User: The target is a DUF1905 domain-containing protein from Microbacteriaceae: MTGATHTFSAALWLWDFEGGTAWVFATLPERASDAIANVPRAPKPGFGSIRVDVILGGSRWSTSIFPDSKMGRYILPIKKAVRKAEGVDVDDTVEITVTTMD

The starting design is a 75-residue minibinder: MSERERKILEVFREVAKRVPEEYLEDLENFREFVMEQLKEEPVPYREVLAIAKYQGMDEYLFKEMRKAIEKALSQ

Predicted structure:
């Protein structure tokens, strides 16, 4: 499976909705988001989520990126296990590599 | 598997039964995302619906999610 690879720096941020749940994301920059969105794909309803392989520091995992309807960019969940392993937290800037898995 | 994980999985299973096949990939991606969060801490149903809306879940899929959650709460 051949996908495009994007490396960027992003700050980790907390999605806050009245709850106690810590949903932590990194936002893909506009250039990476546009490049991913412009790859021709079969249309599907739902979110428009894209499967990705992710590298952050010494951690590697697979997940999905989702559109951010407010900013027109993709957001990438950064799970707690990765944050703990890498010693990073909300407001830290990290270098992230994503590879789409089309 | 915790009781919360089991209940949330049932919500996703109910939605999967009701929606056309072309929704199933995005539904599975969202299920995986929610279940990953649940491994670390409780996630209230209202937060599942809120994050789905923030991420641009289409209106049809969102309605089916809400129906399945309401069914789970009635049990």

Where do they meet?

Model: The binder's second and third helices lie across target strands bearing Trp13, Trp15, Phe17, Trp23, Phe25 and Phe66. Beside this aromatic surface are the target's Lys44 to Ser49 loop and its charged Arg51, Lys79 and Lys80. All structures and binding changes here are computed, not measured in the lab. Each variant edits the best binder so far, called the parent, and is compared with it.

User: How's binding affected by Glu40Phe with Tyr54Ala?

Model: Very negatively, in the prediction, so the parent stays. On helix 3, Tyr54 lies against the target's Trp13, Trp15 and Ile75 and hydrogen bonds to Asp68. Of these, alanine reaches only Trp15. On helix 2, Phe40 keeps contact with target Lys80 and adds Ala81. Losing the tyrosine ring is the likelier cause, though the edits aren't separated.

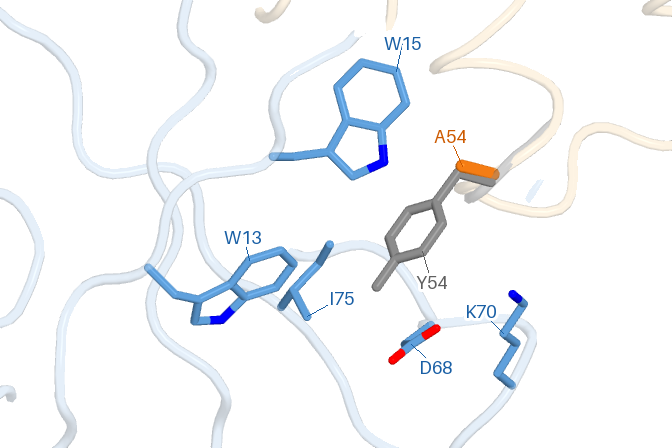
Tyr54Ala, with the old side chain gray, the new one orange, and target Trp13, Trp15, Asp68, Lys70 and Ile75 blue. In every panel, a dashed line is a polar contact in that particular model; some don't hold up in repeat predictions, and the text doesn't count them.

User: Could you help me understand how Phe30Tyr with Glu36Ala affects recognition of the target?

Model: Predicted recognition suffers, and neither helix 2 edit is kept. Tyr30 meets target Phe47 and Phe66 just as phenylalanine does, while Ala36 gives up a salt bridge to target Lys79. The cost could come from that lost charge pair, from a hydroxyl in nonpolar surroundings, or from both.

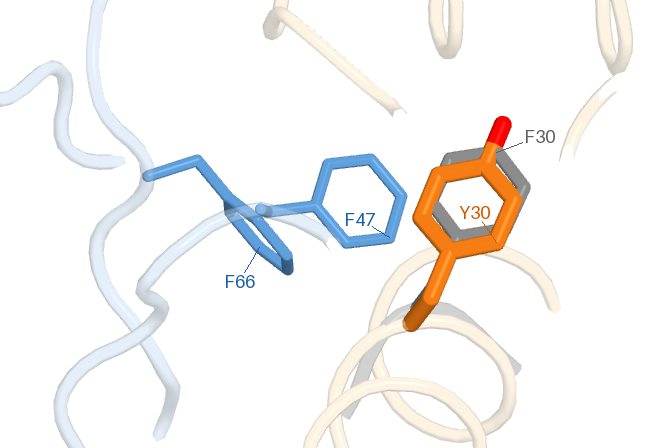
Phe30Tyr beside target Phe47 and Phe66.

User: Should I expect Gln37Lys with Gln55Phe to leave binding intact, or change it?

Model: Expect a change for the better, making this variant the parent. On helix 3, Gln55 touches target Phe47 and Phe66, and phenylalanine extends that to Phe25 and Ile75. On helix 2, Lys37 preserves glutamine's contacts with target Thr21, Trp23 and the Ala22 backbone. A ring plausibly suits the hydrophobic patch better than a polar amide, but the gain belongs to the pair.

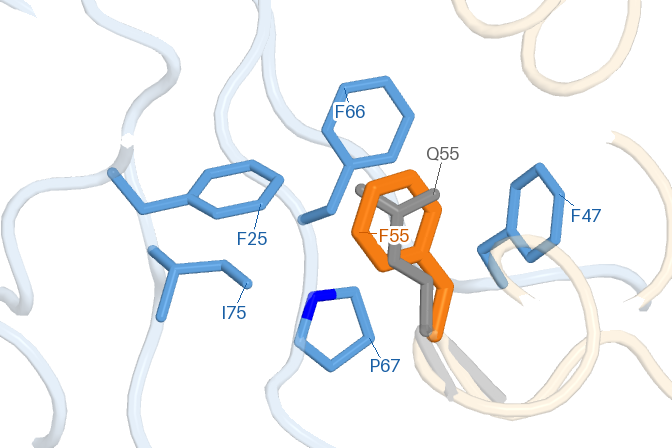
Gln55Phe among target Phe25, Phe47, Phe66, Pro67 and Ile75.

User: How's binding affected by Pro44Glu?

Model: It isn't, really, by the prediction, so the parent stands. Pro44, in the loop between helices 2 and 3, only grazes target Thr21, and glutamate finds no lasting partner. This side chain seems to contribute little.

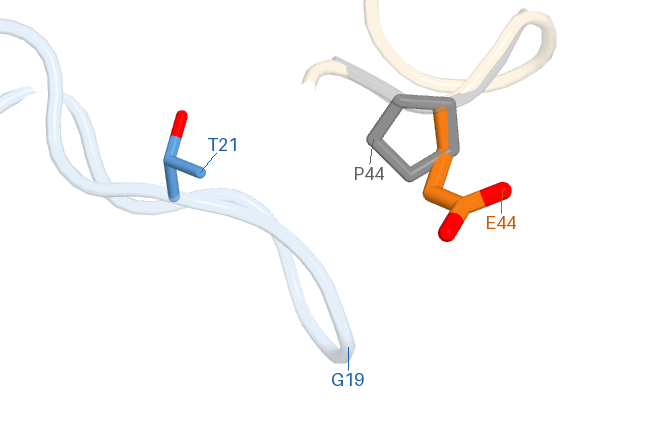
Pro44Glu near target Gly19 and Thr21.

User: What does Arg46Gln do to recognition?

Model: Modelled recognition looks essentially the same, and the edit isn't carried forward. Arg46, on helix 3, rests against target Phe17, which the shorter glutamine hardly reaches. That contact appears dispensable.

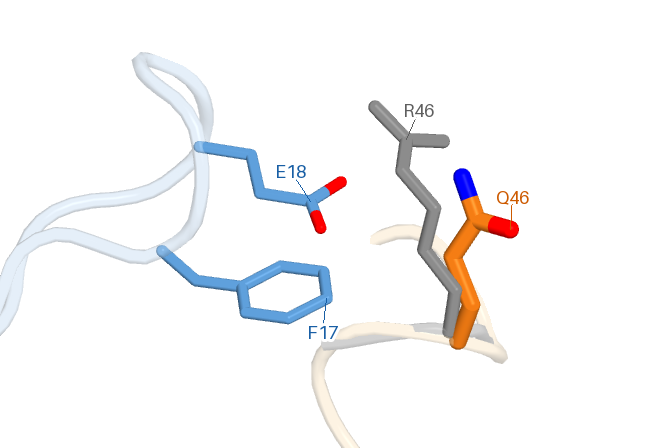
Arg46Gln beside target Phe17 and Glu18.

User: Would Phe30Lys with Phe55Leu leave binding intact, or change it?

Model: The predicted change is much for the worse, so both phenylalanines stay. Residue 30 trades target Phe47 for Phe66, while Leu55 holds target Phe25 and Phe66 but loses Phe47 and Ile75. The binder's Asp26 also lets go of Phe47. A charge among aromatic rings and a smaller side chain at 55 could each do harm.

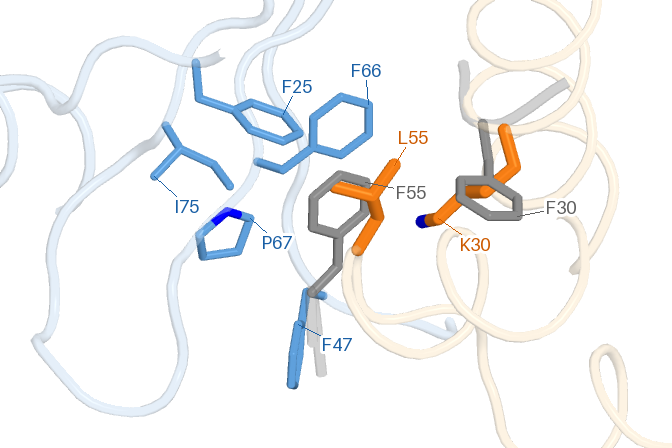
Phe30Lys and Phe55Leu with target Phe25, Phe47, Phe66, Pro67 and Ile75.

User: How do Asp26Glu and Asn29Gln together affect binding?

Model: Negatively, as computed, and both are dropped. Each lengthens a helix 2 side chain by one carbon. Glu26 still hydrogen bonds to the target backbone from Phe47 to Ser49, but loses aspartate's bond to the Ser49 side chain. Gln29 stays with target Ser49 and Arg51 but leaves Ser64. The longer pair may fit less neatly, though these modest shifts don't settle the cause.

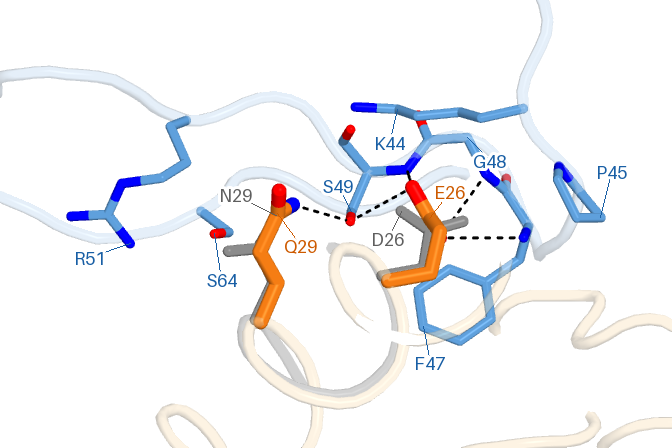
Asp26Glu and Asn29Gln with target Phe47, Gly48, Ser49, Arg51 and Ser64.

User: I wonder how well the binder recognises the target with Phe33Ile and Gly56Val.

Model: Less well, the prediction says, so the parent is unchanged. From helix 2, Phe33 spans target Trp23, Phe25, Phe66 and Pro77, whereas isoleucine reaches only the last two. Val56, in the loop after helix 3, gains contact with target Phe47 and Pro67 through Ser69, but the binder's Phe30 comes away from Phe47. Thinner packing at 33 or crowding at 56 may outweigh the added contacts.

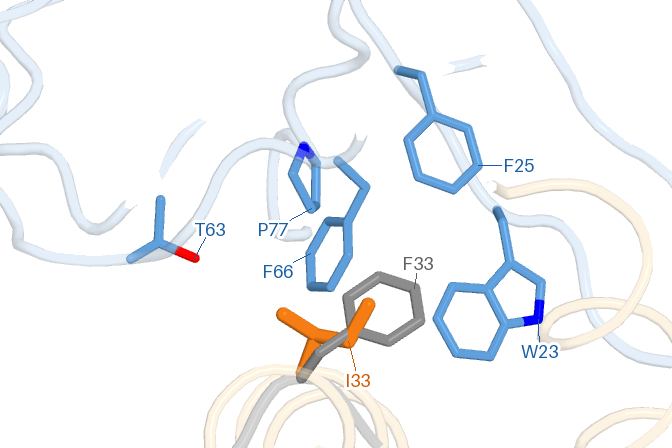
Phe33Ile among target Trp23, Phe25, Thr63, Phe66 and Pro77.

User: Should I expect Glu40Ser with Ala50Val to change binding?

Model: Yes, expect it to worsen, and neither edit is kept. Glu40 lies along target Lys80 and hydrogen bonds to its backbone, while serine scarcely reaches it. The salt bridge from binder Glu36 to target Lys79 also goes. On helix 3, Val50 meets the same target Trp15 and Phe17 as alanine, adding bulk without new partners. Either edit could be responsible.

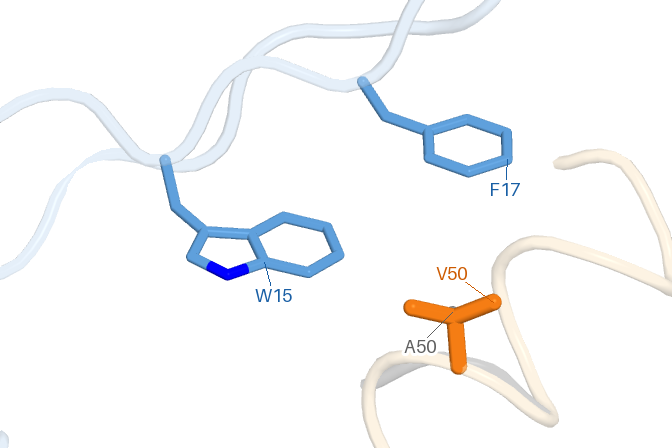
Ala50Val against target Trp15 and Phe17.

User: How's binding affected by Glu25Ala with Glu41Asn?

Model: Hardly at all, as modelled, so the parent remains. Ala25, on helix 2, loses a salt bridge to target Lys44, and Asn41, in the following loop, loses contact with target Thr21. Neither seems important, perhaps because water competes for such polar side chains.

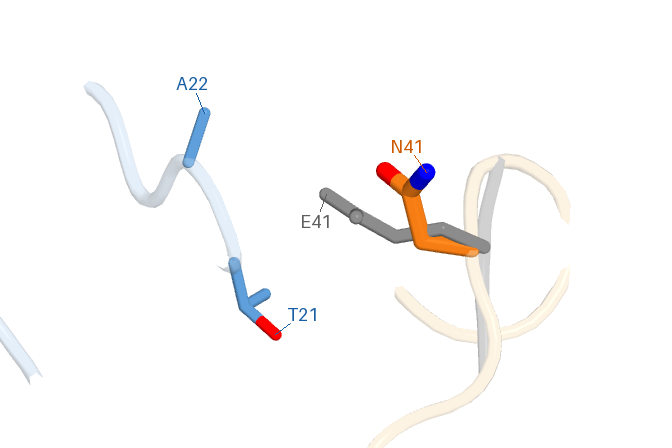
Glu41Asn near target Thr21 and Ala22.

User: What's the effect of Asp26Phe with Phe55Met on recognition?

Model: Predicted recognition is about the same, and the edits aren't adopted. Phe26 gives up aspartate's hydrogen bonds to the target loop and instead leans on Gly48, Ser49 and Phe66. Met55 retains target Phe25, Phe66 and Ile75 but loses Phe47. New nonpolar packing may offset the missing bonds, which suggests aspartate isn't the only option at 26.

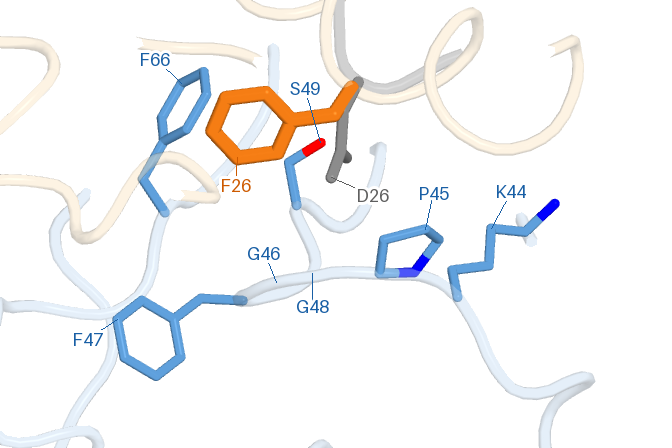
Asp26Phe beside the target's Lys44 to Ser49 loop and Phe66.

User: Do Glu32Ala and Lys37Tyr leave binding intact, or change it?

Model: They change it greatly for the worse in the prediction, so both are discarded. Ala32, on helix 2, loses the salt bridge to target Arg51. Tyr37 still touches target Trp23 but leaves Thr21, and its hydrogen bond moves from the backbone of Ala22 to that of Val24. The missing charge pair and the bulky ring are both plausible causes.

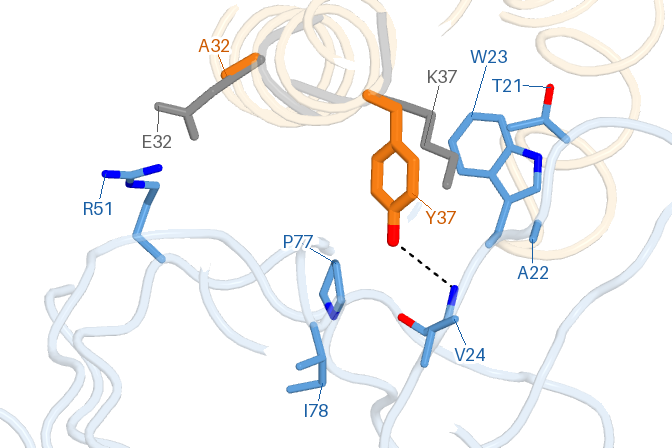
Glu32Ala and Lys37Tyr with target Thr21, Ala22, Trp23, Val24 and Arg51.

User: How's binding affected by Phe33Leu?

Model: It isn't appreciably, as computed, and the parent keeps Phe33. Leucine loses target Phe25 but holds Trp23, Phe66 and Pro77, so a ring seems unnecessary here. Isoleucine loses Trp23 as well, which may matter, although that variant also carries Gly56Val.

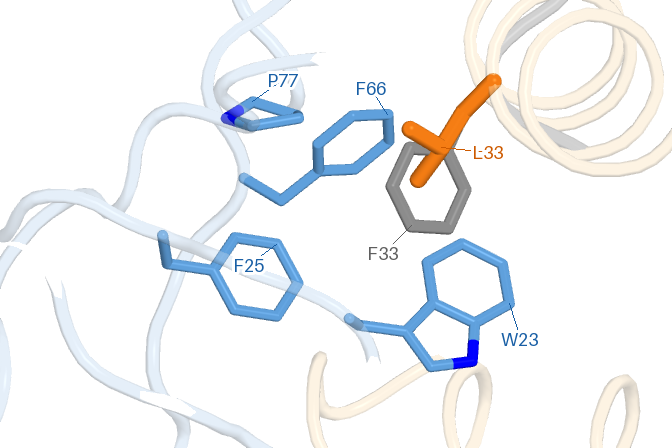
Phe33Leu among target Trp23, Phe25, Phe66 and Pro77.

User: Can you explain what Glu22Gln does to recognition?

Model: Recognition looks essentially unchanged in the prediction, so Glu22 stays. Both side chains rest on target Pro45 from helix 2, a contact that apparently needs no charge.

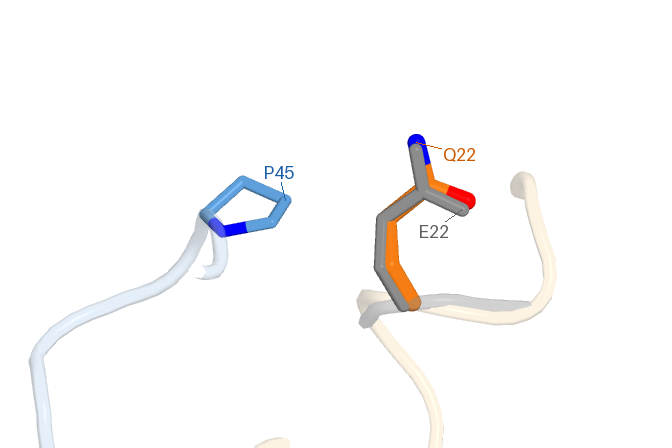
Glu22Gln beside target Pro45.

User: Should I expect Phe30His with Glu32Ala to preserve binding, or change it?

Model: Expect a large change for the worse, leaving the parent in place. His30 loses target Phe47 and only brushes Phe66, while Ala32 again forfeits the bridge to target Arg51. Both variants containing Glu32Ala fare very poorly, which points to that bridge without isolating it. The smaller, more polar histidine may add its own cost.

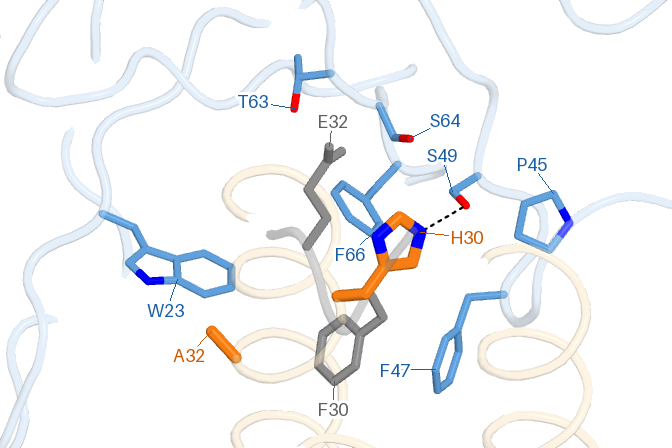
Phe30His and Glu32Ala with target residues including Trp23, Phe47, Ser49 and Phe66.

User: How's binding affected by Glu47Ala?

Model: Positively, by the prediction, and this variant becomes the parent. On helix 3, Glu47 touches target Phe17, Gly20 and Thr21 and hydrogen bonds to Thr21. Alanine gives up those bonds and sits against Phe17, Thr21 and Trp23. The likely explanation is that stripping water from a carboxylate beside these rings costs more than its hydrogen bonds repay.

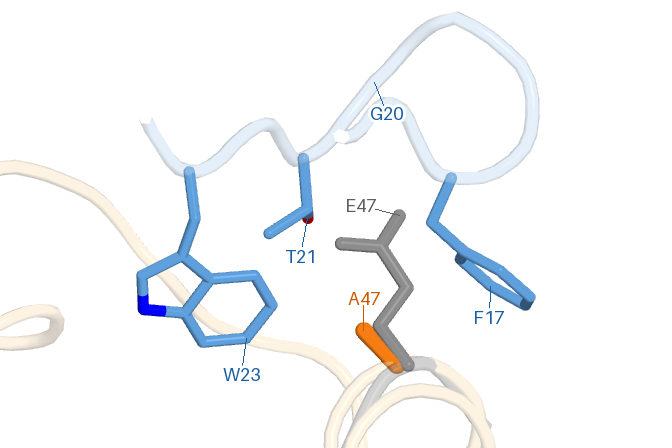
Glu47Ala among target Phe17, Gly20, Thr21 and Trp23.

User: Which design comes out best overall?

Model: The one carrying Gln37Lys, Glu47Ala and Gln55Phe. Its predicted binding is far better than the starting design's, and its interface is modelled with confidence.

Its sequence is: MSERERKILEVFREVAKRVPEEYLEDLENFREFVMEKLKEEPVPYRAVLAIAKYFGMDEYLFKEMRKAIEKALSQ

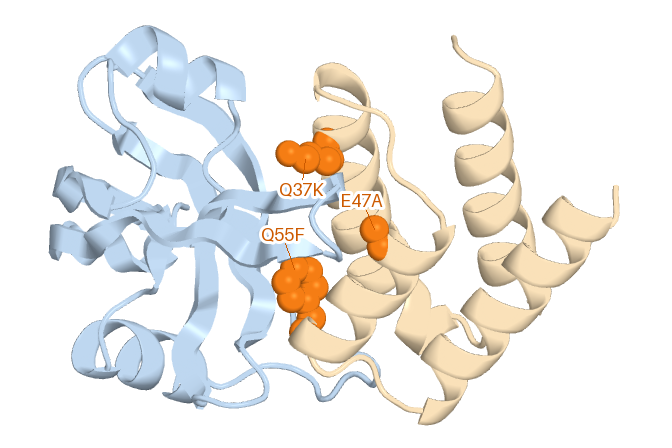
The whole final complex, with the target pale blue, the binder pale orange, and the side chains that differ from the start as orange spheres.

User: What does this target want from a binder?

Model: The predictions favor hydrophobic cover for its aromatic surface, supplied by the binder's Phe30, Phe33, Ile51, Tyr54 and Phe55, though Ile51 is never varied. Leucine serves at 33, and methionine at 55 is tolerated alongside Phe26. At 47 they favor small, uncharged alanine over glutamate, the only gain traced to a single edit.

Around that core, they favor keeping binder Glu32 opposite target Arg51, and probably Glu36 and Glu40 by target Lys79 and Lys80. The binder's Asp26 and Asn29 hydrogen bond to the target loop, and its Lys37 to the backbone of target Ala22. Binder positions 22, 25, 41, 44 and 46 accept the replacements tried.

The predictions argue against more polar residues at 30, alanine at 32 or 54, and lengthening 26 and 29 together. They also cast doubt on Ile33, Tyr37, Val50, Leu55 and Val56 in the binder. All these warnings come from paired edits, so each is weaker evidence against one residue than against its pair.